Designing a minibinder against a PaaI family thioesterase

The target is a PaaI family thioesterase from Gammaproteobacteria. Its site combines a glutamate-rich strand carrying a valine and a tryptophan with nearby helices and several loops.

Target sequence: MTQNNRNPVASLADPGCTVEMGFREVLGFEVEEWAKDWAVLSLQLNQSHLNRNGFVHGGVIMSLMDSACGLCGVYCALPGHVRRCLTVSMNTQFISPARDGSLRVEARMVSRGRRMFFAEARVFTGDVLVATGSGTLRYVGEGGDERGTPLQLES

Starting binder, 69 residues: SVTPEQKRQIRNAFLAVFGEPYAGDNTPEDVRELFRILKGSSPSARLFLRRAKEILGDNDDLRDVFDDD

A model of the two together, with the target as the first chain:
Amino acid sequence: MTQNNRNPVASLADPGCTVEMGFREVLGFEVEEWAKDWAVLSLQLNQSHLNRNGFVHGGVIMSLMDSACGLCGVYCALPGHVRRCLTVSMNTQFISPARDGSLRVEARMVSRGRRMFFAEARVFTGDVLVATGSGTLRYVGEGGDERGTPLQLES
Amino acid sequence: SVTPEQKRQIRNAFLAVFGEPYAGDNTPEDVRELFRILKGSSPSARLFLRRAKEILGDNDDLRDVFDDD
């Protein structure tokens, strides 16, 4: 599919195999780094990320920070295992506008409890700080366990 | 040996196909285990494994896994 296409079920996979597009695929970010208590995302900017004045939409920036904060708390080294969380709150300070190129989001763990964790994120374009944020997130199910749970596979 | 770029691509492919984050270290042994878990298990797993094979290319440590379909 070409860029800006609105076909949410399109895939590079087999004909007839449909993968539902989640928010990540719609927004288009990639995970650059992921380790315990640390995550880095990137987003190549295109027209769909911009408001009419050509600046990156604040919702895009917030979505990146939210995703990165969640990832840093759900790292699991076991193959085929996953960990889940949900965001309780996210605070954002927009510092500088961004227009084109790419965004880089860095998130780190601030504090972890049994059921919840706190993370911080920073968004950059090049070396320019675009935004900062902090989040409170809650583990779901067995997400608080570093070993996670086996990926549920369709039959 | 799996390069950092290959690890990044595998993580993103897993997330795209399954909608779940996966952080595994993606050492050759982790990749073997992931292939073992997913082989023959579902259409989504087949899609991911094909993509992972494309990403890893002609990796000497994993050649036997790629040839075993």

All complexes here are computer models, and the binding outcomes are predictions drawn from them, not measurements. Each candidate is made from, and compared with, the working design, meaning the best so far. Target residues are always marked as such; all others belong to the binder.

1. Arg8 in the first helix forms salt bridges with target Glu30 and Glu32, loop residue Tyr22 rests on target Pro79, and Leu34 grazes that proline. Arg8Glu + Tyr22Lys + Leu34Gly: keep or toss, binding-wise? Toss; predicted binding worsens. No reliable pose emerges. Glu8 may repel the acidic strand and glycine may loosen the second helix, but the effects cannot be separated.

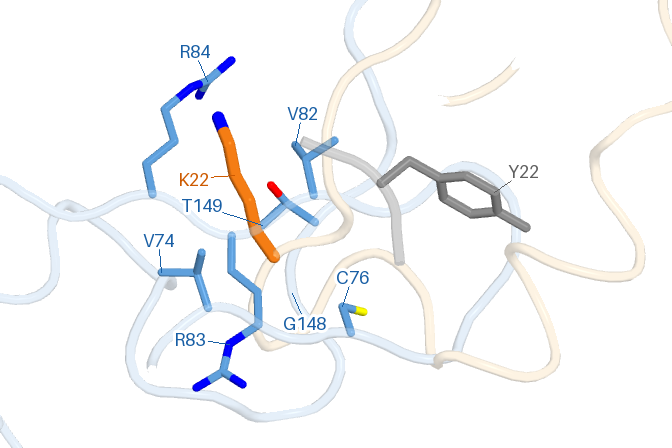
Tyr22Lys overlaid on the earlier pose near target Val82 and Arg84, with the old side chain gray, the new one orange and target residues blue. Only one of the repeated predictions is pictured each time, with dashes for its possible hydrogen bonds; the discussion ignores those that don't recur across predictions.

2. In the first helix, Arg11 lies against target Trp34, while Asn12 touches target Glu30 and hydrogen-bonds to the backbone of target Val31. What does Arg11Thr + Asn12Tyr do to binding? It weakens predicted binding. The binder's placement becomes uncertain, perhaps because a bulky tyrosine cannot reproduce asparagine's close backbone bond.

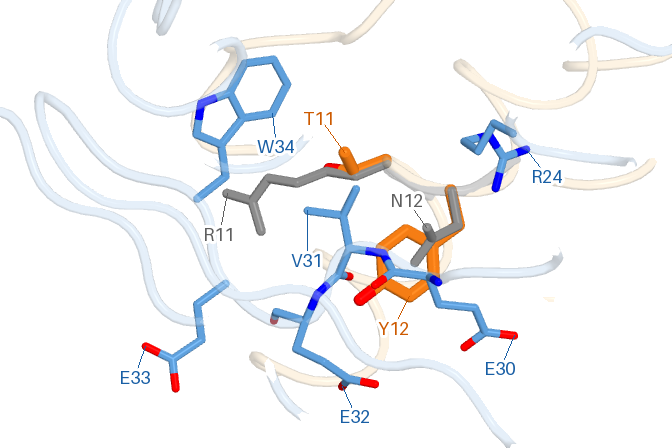
Arg11Thr + Asn12Tyr overlaid on the earlier pose near target Glu30, Val31 and Trp34.

3. Ser44 in the third helix hydrogen-bonds to target Glu154. Does the Ser44Lys variant gain or lose affinity for the target? It gains predicted affinity and becomes the working design. Lys44 only brushes target Cys17 and Thr18, but Val17 and Leu47 now meet target Val9, while Arg8 loses one salt bridge. The benefit may come from a shift in how the binder sits.

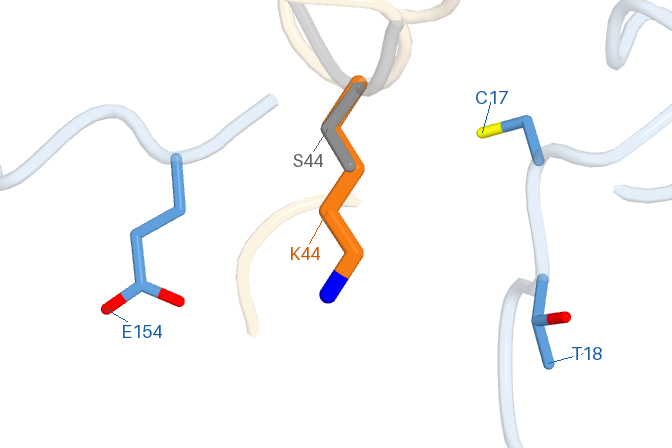
Ser44Lys with target Cys17, Thr18 and Glu154.

4. Arg8 still pairs with target Glu30 and leans on target Glu32. Briefly: Arg8His and binding? Impairs it, in the model. Histidine touches both glutamates and hydrogen-bonds to target Glu30 and the backbone of target Val31, yet these bonds apparently cannot replace a salt bridge.

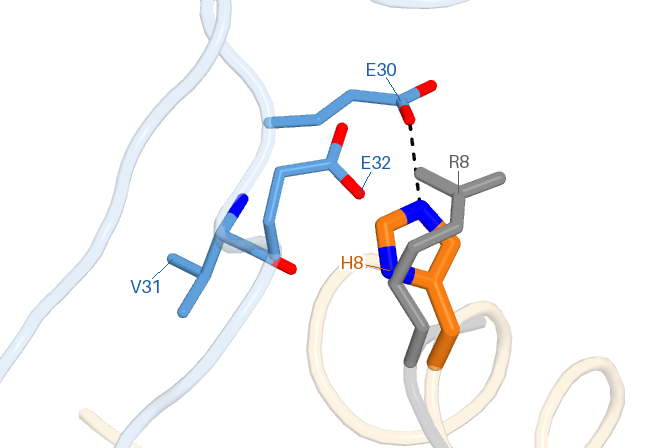
Arg8His with target Glu30, Val31 and Glu32.

5. Leu15 in the first helix sits against target Arg24. Is Leu15Lys a neutral change as far as binding goes? No, it is predicted to be highly detrimental. The model finds no dependable pose. Lysine brings a positive charge beside an arginine, at a spot that probably prefers a nonpolar side chain.

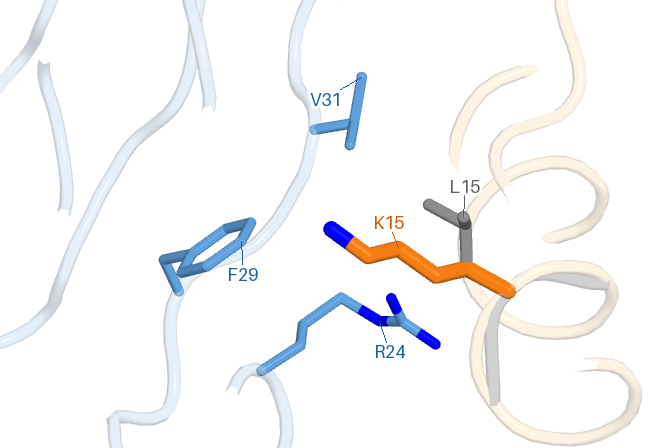
Leu15Lys overlaid on the earlier pose near target Arg24, Phe29 and Val31.

6. Ile37 in the second helix lightly touches target Pro79, Gly80 and Leu153, and loop residue Ser41 contacts that same leucine. Ile37Ser + Ser41Ile: keep or toss? Toss; computed binding worsens. With no trustworthy pose, contacts cannot explain the loss, though removing isoleucine might weaken the binder's own packing.

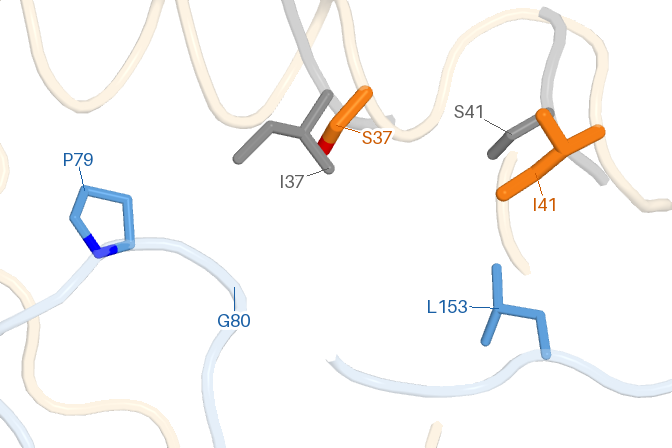
Ile37Ser + Ser41Ile with target Pro79, Gly80 and Leu153.

7. Pro4, early in the first helix, has no stable target contact, and loop residue Ala23 nestles against target Trp34 and Tyr75. What does Pro4Arg + Ala23Ser do to binding? It strengthens predicted binding, and both mutations are carried forward. Arg4 forms a salt bridge with target Glu33. Ser23 keeps the aromatic contacts and adds a hydrogen bond to the backbone of target Cys76. Either could account for the gain.

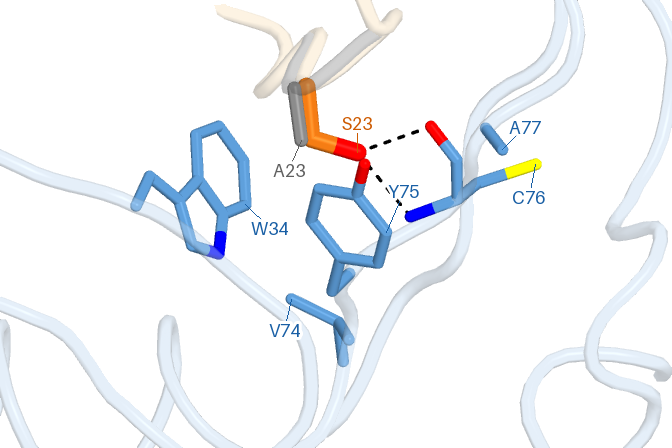
Ala23Ser with target Trp34, Tyr75 and Cys76.

8. Arg11 contacts target Trp34, Leu15 contacts target Arg24, and Ser41 now just skims the target's tail. Does Arg11Ile + Leu15Met + Ser41Ala gain or lose affinity? It gains modelled affinity, and all three join the working design. Ile11 covers target Val31 and Trp34, Met15 reaches target Arg24, Val31 and Leu71, and Ala41 meets target Leu153. Broader nonpolar packing is the likely reason, although no single mutation can be credited.

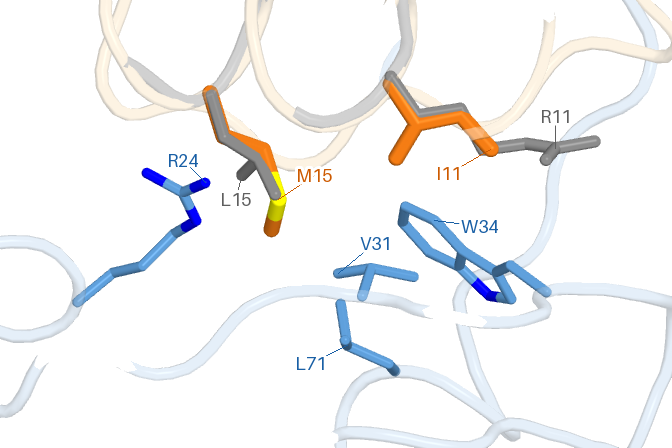
Arg11Ile + Leu15Met with target Arg24, Val31, Trp34 and Leu71.

9. Ala16 in the first helix touches target Val9, and its backbone hydrogen-bonds to target Asn7. Loop residue Lys39 has no lasting target contact. Briefly: Ala16Asp + Lys39Arg and binding? The pair is predicted to impair it. Asp16 gains a salt bridge with target Arg24 but lies near target Glu25, where repulsion may offset the benefit. Arg39 stays unengaged, and Arg51 and Glu54 lose touch with target Leu12.

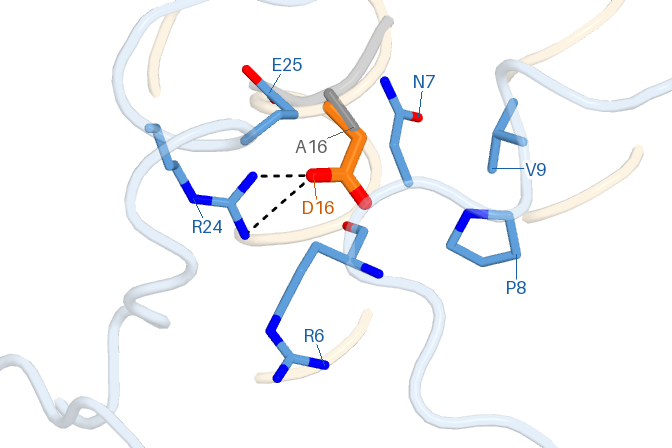
Ala16Asp with target Asn7, Val9, Arg24 and Glu25.

10. Phe14 rests on target Leu151, Met15 on target Arg24, Val31 and Leu71, and Ala16 beside target Asn7 and Val9. Is Phe14Tyr + Met15Glu + Ala16Val neutral for binding? No, predicted binding falls sharply. No convincing pose remains. Together with Leu15Lys, this suggests that position 15 tolerates neither charge, though the other two mutations may contribute.

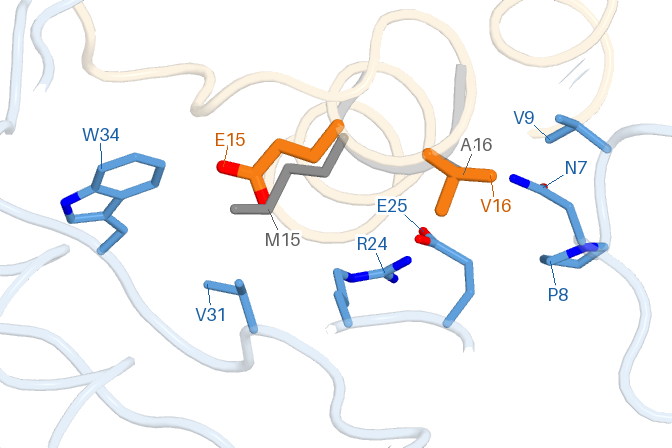
Met15Glu + Ala16Val overlaid on the earlier pose near target Val9, Arg24 and Val31.

11. Ile11 and loop residue Pro21 both touch target Trp34, Ile11 also meets target Val31, and Ala16 adjoins target Asn7 and Val9. Ile11Leu + Ala16Asn + Pro21Leu: keep or toss? Toss; expected binding is far worse. The binder cannot be placed reliably. Losing proline may slacken the loop, or asparagine may crowd a space suited to alanine.

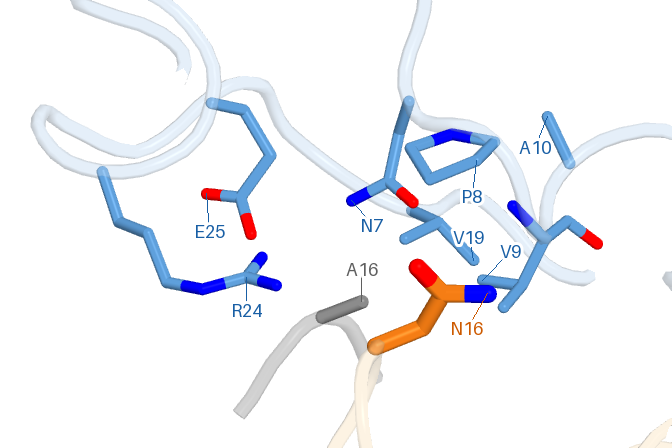
Ala16Asn overlaid on the earlier pose near target Asn7, Pro8 and Val9.

12. Loop residue Asn26 has no steady partner on the target, and Asp30 in the second helix lies against target Pro79. What does Asn26Glu + Asp30Gln do to binding? It weakens computed binding. Glu26 finds no partner either, Gln30 retains the proline contact, and Ile37 gains one. These contacts do not explain the decline.

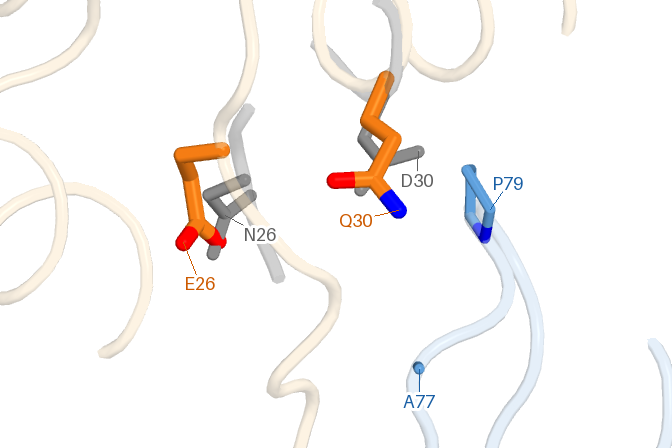
Asn26Glu + Asp30Gln with target Ala77 and Pro79.

13. Val17 in the first helix touches target Val9, and Asp30 touches target Pro79. Does Val17Ile + Asp30Gln gain or lose affinity? Neither; predicted affinity is about the same, and the working design stands. Both contacts persist, and Gln30 hydrogen-bonds to the backbone of target Ala77, while Ala16 slips off target Val9. Gain and loss may cancel.

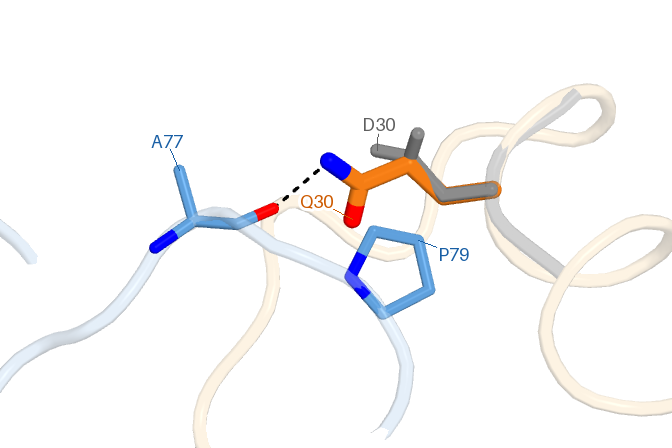
Asp30Gln with target Ala77 and Pro79.

14. In the binder's loop, Gly24 shares a backbone-to-backbone hydrogen bond with target Cys76, and Asp25 hydrogen-bonds to target Tyr75. Briefly: Gly24Ala + Asp25Phe and binding? Improves it, by prediction, so both are kept. The two bonds disappear, Ala24 settles against target Ala77 and Pro79, and Phe25 makes no consistent target contact. Pro21 reaches target Leu71, Tyr22 trades target Pro79 for a bond to the backbone of target Gly80, and Phe18 and Glu20 leave target Leu151. The loop may simply fit better as a whole.

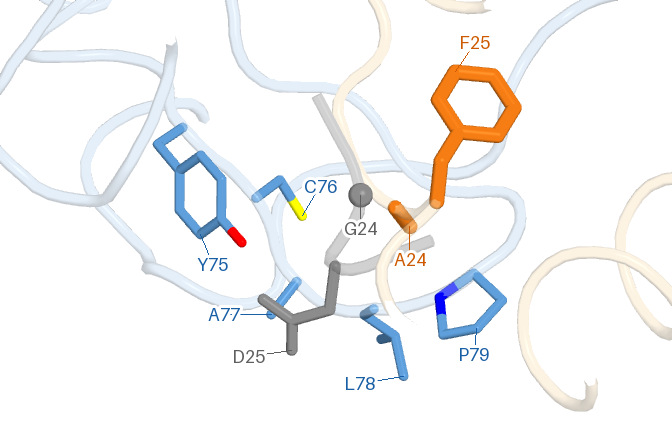
Gly24Ala + Asp25Phe with target Tyr75, Cys76, Ala77 and Pro79.

15. Glu33 in the second helix leans on target Pro79. Is Glu33Ala a neutral change for binding? Yes, about neutral in the model, and it is not adopted. Alanine still touches the proline, although Ala24 loses target Ala77. The charge at this position seems dispensable.

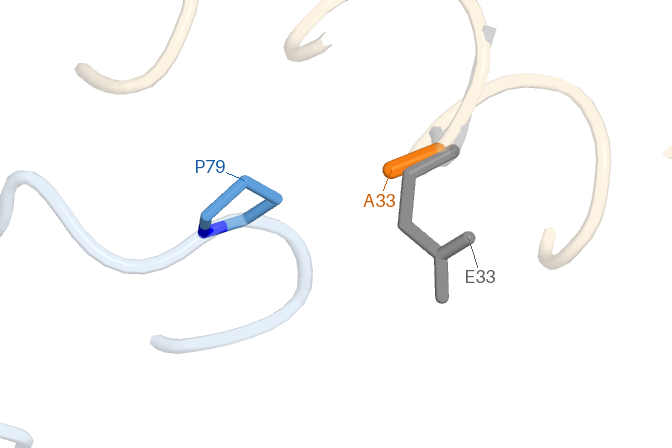
Glu33Ala with target Pro79.

16. Asn26 now hydrogen-bonds to target Tyr75, and Asp30 still contacts target Pro79. Asn26Glu + Asp30Gln on this working design: keep or toss? Either; predicted binding is essentially unaffected, so the working design stays. Glu26 preserves the tyrosine bond and Gln30 adds one to the backbone of target Ala77, while Lys44 loses a salt bridge to target Glu20. The same pair hurt in candidate 12, so its effect probably depends on the neighboring loop.

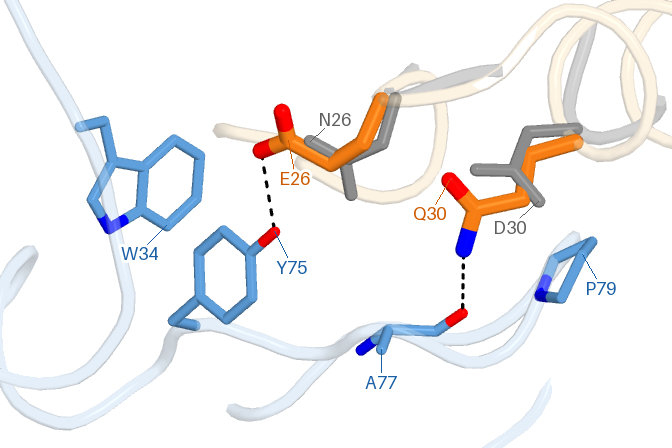
Asn26Glu + Asp30Gln with target Trp34, Tyr75, Ala77 and Pro79.

The best design overall is candidate 14, carrying Pro4Arg + Arg11Ile + Leu15Met + Ala23Ser + Gly24Ala + Asp25Phe + Ser41Ala + Ser44Lys. Its predicted binding is far better than that of the starting binder, and its interface is modelled with confidence.

Final sequence: SVTREQKRQIINAFMAVFGEPYSAFNTPEDVRELFRILKGASPKARLFLRRAKEILGDNDDLRDVFDDD

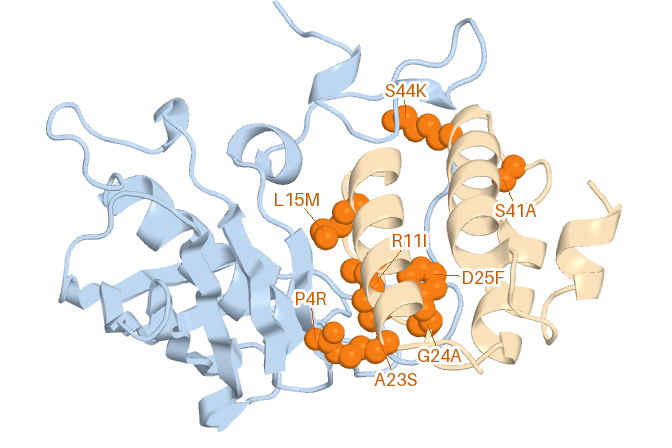
The whole final complex, with the target pale blue, the binder pale orange and side chains that differ from the start as orange spheres.

The predictions favor a first helix that matches both the charged and the nonpolar parts of the target's strand. That means arginines at positions 4 and 8 facing target Glu33 and Glu30, Asn12 bonding to the strand's backbone, and nonpolar side chains at 11 and 15 over the patch formed by target Val31 and Trp34. Alanine appears to suit position 16, although its larger replacements all come with other mutations.

In the following loop, the models favor Pro21 against target Trp34, a small hydrogen-bonding residue at 23 and alanine at 24, while positions 30 and 33 look more tolerant. The third helix completes the modelled interface, with Leu47 on target Val9 and Leu12, Lys44 paired with target Glu20, and Arg46 and Arg50 paired with target Asp14; of these, only position 44 is tested. The predictions argue against a charge at position 15 or the loss of Arg8 and, less certainly, against replacing Asn12, Pro21 or Ile37.